User: The target is a type II toxin-antitoxin system HicA family toxin from Nocardia.

Target sequence: MISEQPTRTILQELIRSGWSRKRQGKGSHSLWQCPTGQHSVTVPDGHTTIRAGVVRSIRKAVDGCSC

Starting antibody Fv, numbered sequentially along each heavy (HC) and light (LC) chain: VH: EVQLVESGGGLVQPGGSLRLSCAASGFTLSDYAMNWVRQAPGKGLEWVGEIIDDRIGITTHYAESVKGRFTISRDDSKNSLYLQMNSLKTEDTAVYYCARGDGLFFDPSDAERFPMPWGQGTTVTVSS VL: DIVMTQTPLSLSVTPGQPASISCKSSQSLLGKFGFTFLNWVLQKPGQSPQRLIYEASNRVSGVPDRFSGSGSGTDFTLKISRVEAEDVGVYYCMQDKPSITFGQGTKLEIK

Model: All structures and binding effects discussed here are predicted by computation, and none is measured.

User: What does HC G57M/LC F35D do?

Model: HC Gly57 grazes target Arg23, while LC Phe35 lies against target Arg56, Arg59, Lys60 and Asp63, with a backbone hydrogen bond to Asp63. The variant is predicted to bind more weakly than the starting design, which remains the baseline. No reliable pose emerges, but aspartate probably cannot replace the ring's broad contact, even among positive charges.

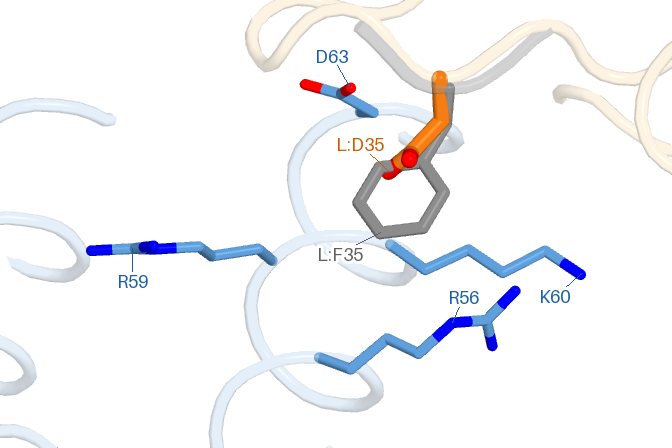
LC F35D is overlaid on the baseline pose near target Arg56, Arg59, Lys60 and Asp63, with the old side chain gray, the new orange and the target blue. Only one of the repeated predictions is pictured each time, with dashes for its possible hydrogen bonds; the description keeps to bonds found in a majority of the models.

User: What about HC D107T/LC E55D?

Model: HC Asp107 brushes target Gly53, and LC Glu55 forms salt bridges with target Arg56 and Lys60. Predicted binding is reduced. The new contacts are uncertain, though aspartate may be too short to reach the same partners.

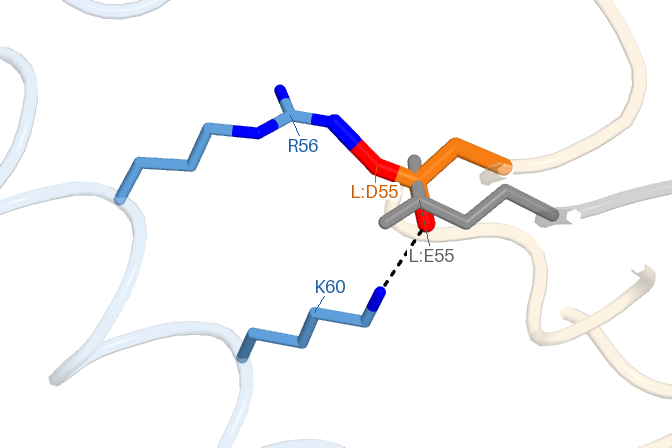
LC E55D is shown with target Arg56 and Lys60.

User: And HC G57V/LC K97Y?

Model: HC Gly57 skims target Arg23, and LC Lys97 rests against target Gly64. This variant is expected to be a much weaker binder. Branched valine might strain its loop, or tyrosine might crowd the target helix, but there is no dependable pose to say which.

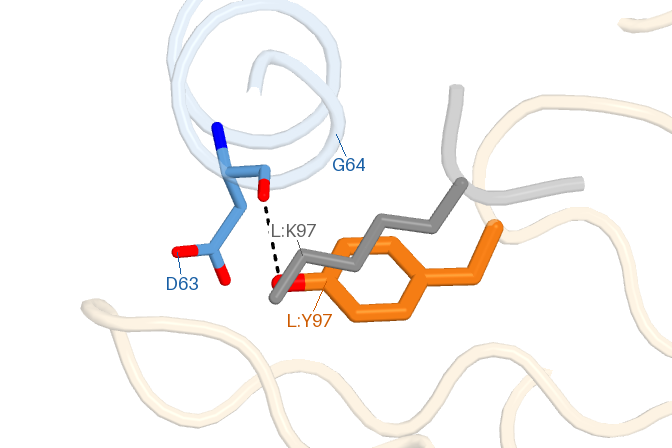
LC K97Y appears beside target Asp63 and Gly64.

User: How does HC T59S/LC G34N fare?

Model: HC Thr59 has marginal contact with target Gly37, and the LC Gly34 backbone hydrogen-bonds to target Asp63. The variant is predicted to bind more weakly. Its placement is unclear, but glycine may permit a turn that aims the CDR-L1 backbone at that aspartate.

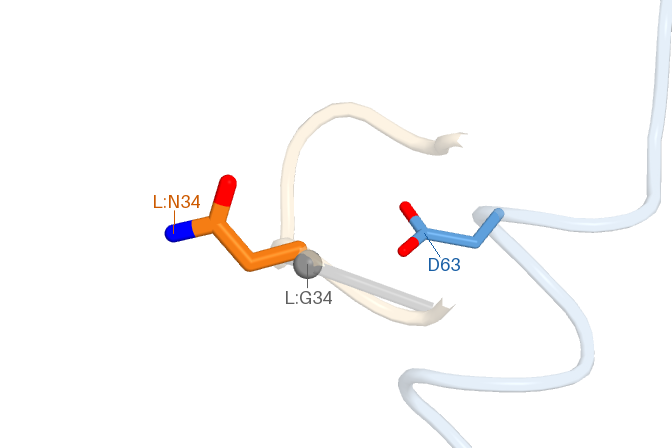
LC G34N is drawn with target Asp63.

User: What happens with HC S109M/LC F35Y?

Model: HC Ser109 has no consistent target contact, whereas LC Phe35 covers target Arg56, Arg59, Lys60 and Asp63. Predicted binding is reduced, and the pose is unresolved. The ring's site may lack room for a hydroxyl, although the methionine could also be responsible.

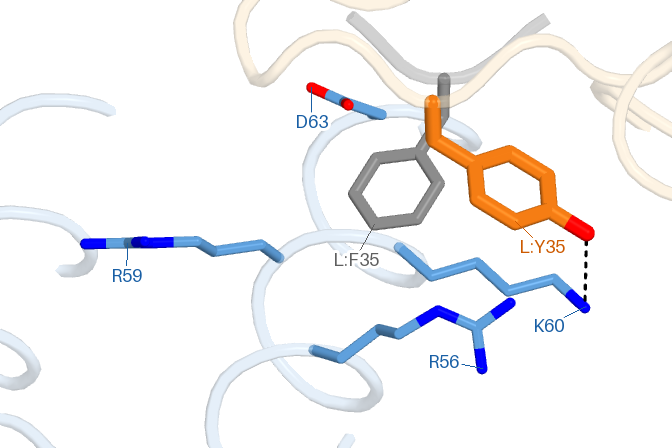
LC F35Y is shown among target Arg56, Arg59, Lys60 and Asp63.

User: What about HC D54T/G57E?

Model: In CDR-H2, Asp54 contacts target Leu31 and hydrogen-bonds to target Ser40, while HC Gly57 just reaches target Arg23. Predicted binding is improved, and this variant becomes the baseline.

HC Thr54 keeps the Leu31 contact and makes a backbone hydrogen bond to target Thr42. HC Glu57 forms salt bridges with target Lys22 and Arg23 and also meets Leu31. Placing an acid beside this basic strand plausibly explains the gain, though neither substitution is tested alone. Elsewhere, LC Glu55 loses its bridge to target Lys60.

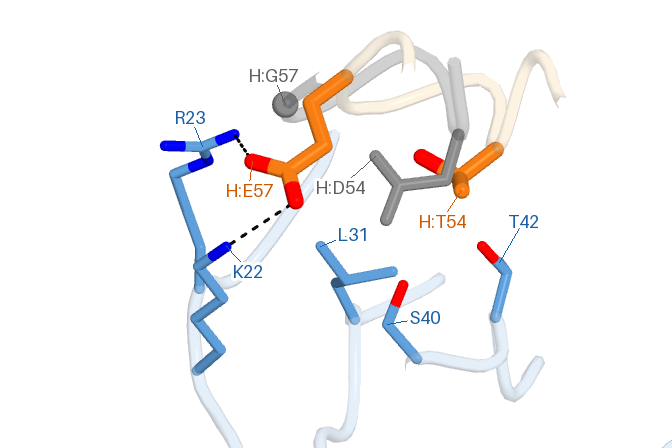
HC D54T/G57E is shown with target Lys22, Arg23, Leu31, Ser40 and Thr42.

User: And HC F106Y/LC F35R?

Model: HC Phe106 lightly contacts target Arg51, Gly53 and Val54, and LC Phe35 lies along the target helix from Arg56 to Asp63. The variant is expected to be a far weaker binder than the new baseline. It has no trustworthy pose, but arginine would probably be repelled by target Arg56, Arg59 and Lys60.

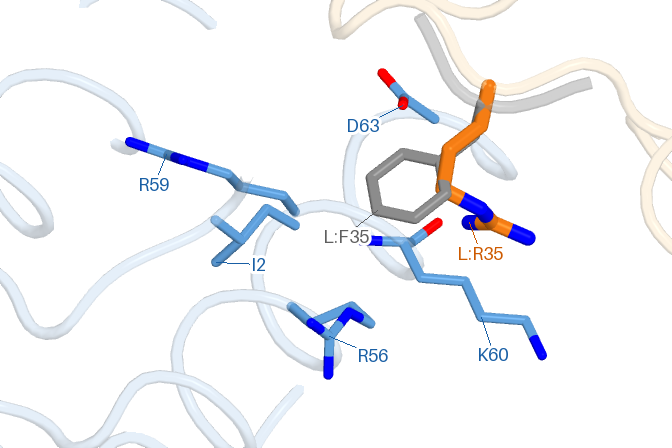
LC F35R appears with target Ile2, Arg56, Arg59, Lys60 and Asp63.

User: What does LC F33K/F35Q do?

Model: LC Phe33 nestles against target Glu13, Arg59, Val62 and Asp63, and LC Phe35 covers the adjoining patch around Arg56 and Lys60. Predicted binding is sharply reduced. The new contacts cannot be assigned, but flexible polar side chains likely cover these helical surfaces less well than two rings.

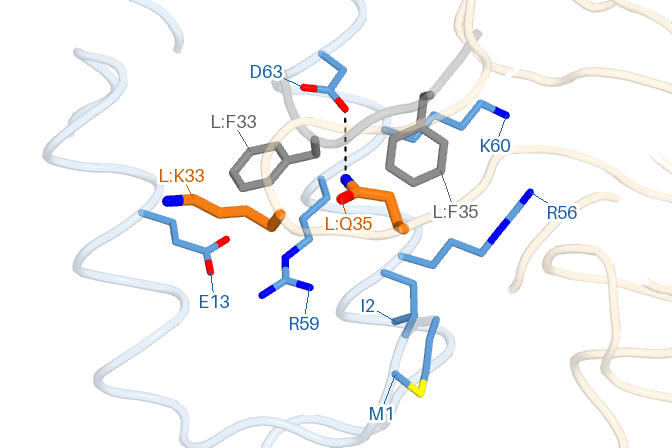
LC F33K/F35Q is drawn with target residues including Glu13, Arg56, Arg59, Lys60 and Asp63.

User: How about HC R113K/LC S99Y?

Model: HC Arg113 presses against target Arg56, bringing positive charges together, and LC Ser99 has no persistent target partner. This variant is predicted to bind more tightly, so both substitutions join the baseline.

HC Lys113 makes no lasting target contact, while LC Tyr99 settles against target His39. Relief of repulsion and the added aromatic contact could each contribute.

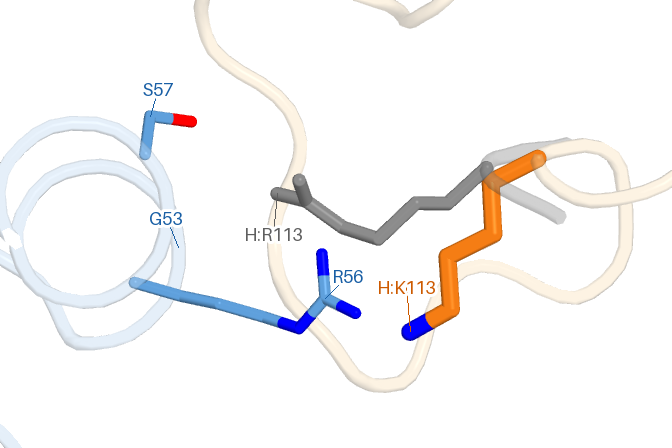
HC R113K is shown with target Gly53, Arg56 and Ser57.

User: What happens with HC I56E/LC E55Y?

Model: HC Ile56 fits against target Arg23, Gly25, His29, Ser30 and Leu31, with a backbone hydrogen bond to Arg23. LC Glu55 pairs with target Arg56. The variant is predicted to bind far more weakly and has no settled pose. Putting a charge in the isoleucine's snug site and removing a salt bridge are both plausible costs.

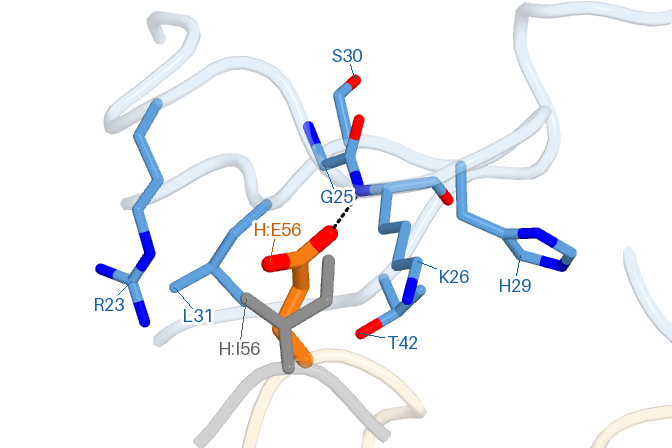
HC I56E appears with target residues including Arg23, Gly25, His29, Ser30 and Leu31.

User: And LC F37L/P98E?

Model: LC Phe37 contacts target Lys60, Asp63 and Gly64, while LC Pro98 sits against target His39 and Gly64. Predicted binding is greatly reduced. LC Leu37 retains Lys60 and Asp63 but misses Gly64, and LC Glu98 trades the proline's contacts for a hydrogen bond to target Ser66. That bond seems a poor exchange for a close fit at the helix end.

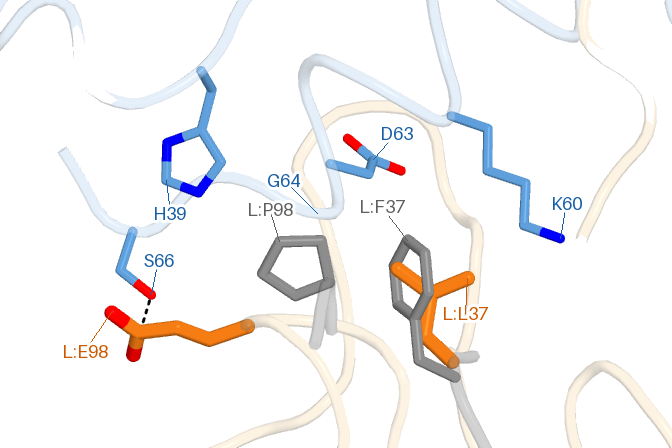
LC F37L/P98E is shown with target His39, Lys60, Asp63, Gly64 and Ser66.

User: What about HC P108T/LC G31A?

Model: HC Pro108 rests on target Gly53, and LC Gly31 grazes target Asp63. The variant is expected to be a weaker binder. HC Thr108 only brushes target Arg56 and Ser57, while LC Ala31 makes fuller contact with Asp63. Losing the proline's contact and rigidity may outweigh the added methyl group.

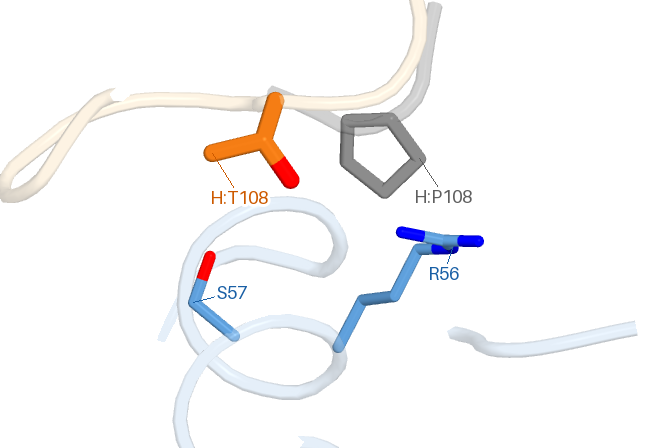
HC P108T is drawn near target Arg56 and Ser57, with the baseline overlaid on the variant's pose.

User: How does LC F33H/F37R fare?

Model: LC Phe33 touches target Glu13, Arg59, Val62 and Asp63, and LC Phe37 touches target Lys60, Asp63 and Gly64. The variant is predicted to bind much more weakly.

LC His33 loses Glu13, and LC Arg37 loses Asp63. The arginine hydrogen-bonds to the backbone of target Lys60 but also approaches its positive charge. Repulsion and reduced coverage probably dominate, despite a new hydrogen bond from LC Tyr99 to the backbone of target Gln38.

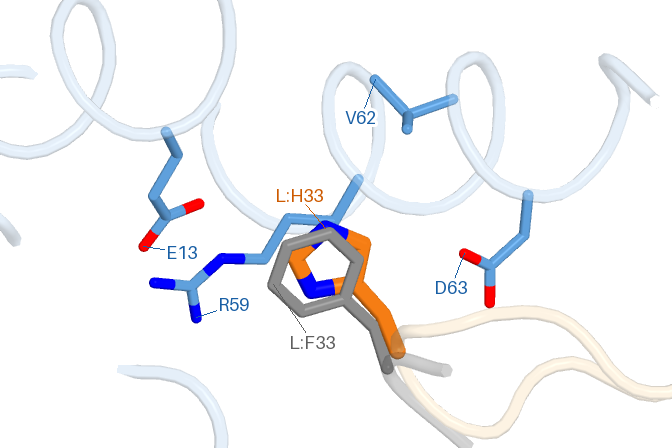
LC F33H appears with target Glu13, Arg59, Val62 and Asp63.

User: What does HC L104N/LC P98Q do?

Model: HC Leu104 skims target Ser57, and LC Pro98 lies against target His39 and Gly64. Predicted binding is reduced by a wide margin.

HC Asn104 remains peripheral, and LC Gln98 hydrogen-bonds to target Ser66. Meanwhile, LC Tyr99 loses target His39, and HC Pro108 loses target Gly53. Both variants replacing LC Pro98 fare poorly, suggesting that it helps shape CDR-L3, though each carries another substitution.

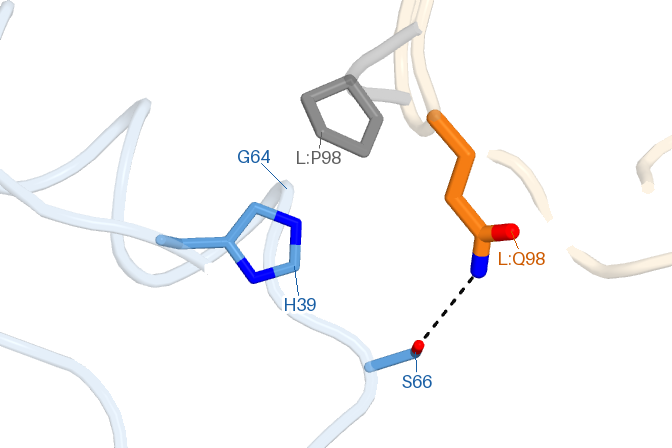
LC P98Q is shown with target His39, Gly64 and Ser66.

User: And LC G31S/F33M?

Model: LC Gly31 sits at the edge of target Asp63, while LC Phe33 spans target Glu13, Arg59, Val62 and Asp63. This is expected to be a much weaker binder. Its geometry is uncertain, but methionine's hydrophobicity may be insufficient where a flat ring fits.

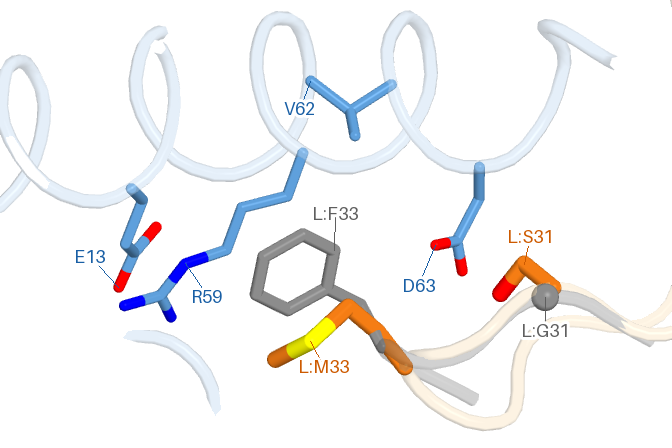
LC G31S/F33M is overlaid on the baseline pose beside target Glu13, Arg59, Val62 and Asp63.

User: What about LC G31R/F33Y?

Model: Again, LC Gly31 grazes target Asp63, and LC Phe33 reaches from there to target Glu13. Predicted binding is reduced.

LC Arg31 contacts Asp63 and hydrogen-bonds to its backbone, while LC Tyr33 keeps the ring's contacts and adds a hydrogen bond to Glu13. HC Phe105 loses target Thr42, and HC Pro108 shifts from target Gly53 to Ser57 and Lys60. These mixed changes do not clearly explain the outcome.

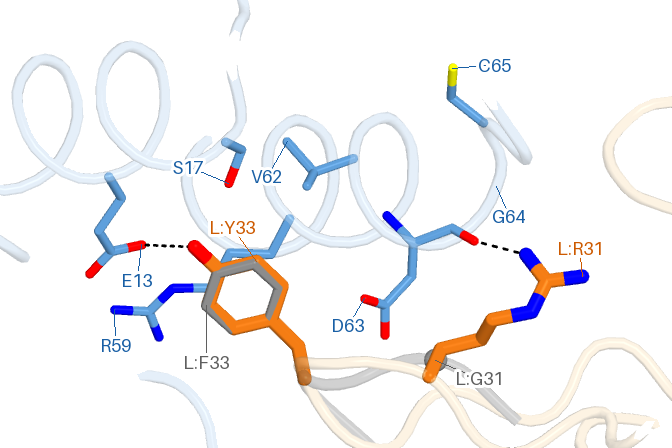
LC G31R/F33Y is drawn with target residues including Glu13, Arg59, Val62 and Asp63.

User: How about HC A33K/G103P?

Model: HC Ala33 has no regular target contact, and HC Gly103 only brushes target Ser57. The variant is predicted to bind more tightly and becomes the baseline.

Neither new residue adds a contact itself. However, HC Asp107 gains a salt bridge with target Arg56, and HC Pro108 moves from target Gly53 to Ser57 and Lys60. That move also occurs with LC G31R/F33Y, so it is unlikely to be the whole explanation. Proline may stiffen CDR-H3 in a useful shape, but its effect cannot be separated from the lysine's.

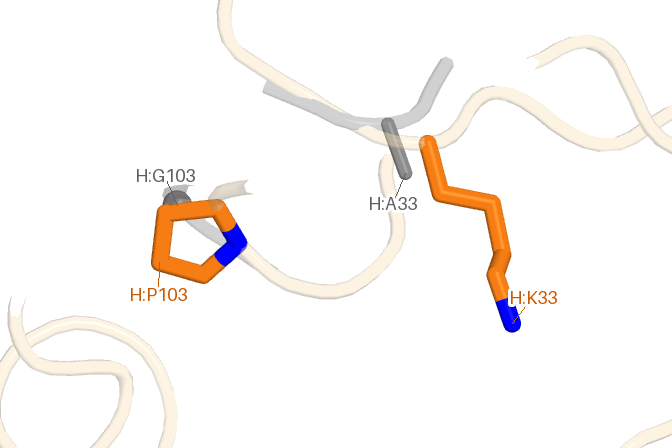
HC A33K/G103P is shown with no target residue near enough to draw.

User: Which design ranks highest overall?

Model: The design carrying HC A33K/D54T/G57E/G103P/R113K and LC S99Y does. It is expected to be a much stronger binder than the start, and its interface is modelled with confidence.

Its sequence: VH: EVQLVESGGGLVQPGGSLRLSCAASGFTLSDYKMNWVRQAPGKGLEWVGEIIDTRIEITTHYAESVKGRFTISRDDSKNSLYLQMNSLKTEDTAVYYCARGDPLFFDPSDAEKFPMPWGQGTTVTVSS VL: DIVMTQTPLSLSVTPGQPASISCKSSQSLLGKFGFTFLNWVLQKPGQSPQRLIYEASNRVSGVPDRFSGSGSGTDFTLKISRVEAEDVGVYYCMQDKPYITFGQGTKLEIK

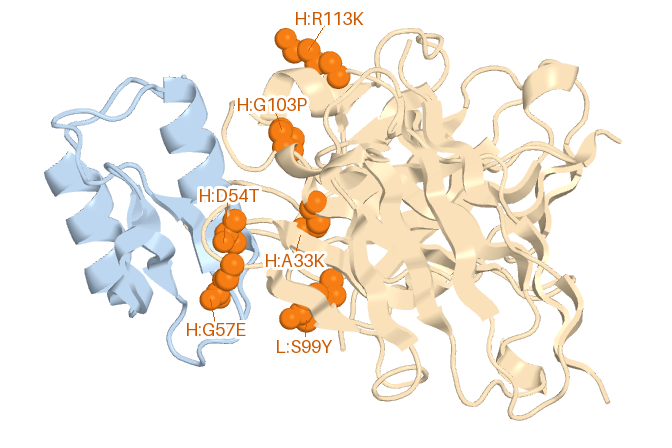
The whole final complex shows the target in pale blue and the binder in pale orange, with side chains that differ from the start as orange spheres.

User: What does this target want from a binder?

Model: The predictions favor aromatic coverage of the target helix from Arg56 to Gly64. LC Phe33, Phe35 and Phe37 supply it, while the backbone of LC residues 32 to 35, including Gly34, hydrogen-bonds to target Asp63. Acids complement the helix's positive charges: LC Glu55 and HC Asp107 pair with target Arg56, and HC Asp102 and Glu112 with target Lys60. HC Pro108 rests against the same helix, possibly helped by HC Pro103.

On the target's strands, they favor hydrophobic HC Ile56 by Leu31, acidic HC Glu57 by Lys22 and Arg23, and HC Thr54 and Phe105 by Thr42. Around target His39 and Gly64, they favor LC Lys97, rigid Pro98 and aromatic Tyr99.

They disfavor replacing the CDR-L1 phenylalanines, putting a charge at HC position 56, shortening or neutralizing LC Glu55, crowding target Arg56 or Lys60 with positive charge, and trading close packing for an isolated hydrogen bond. Because every variant changes two residues, these preferences at single positions remain inferences.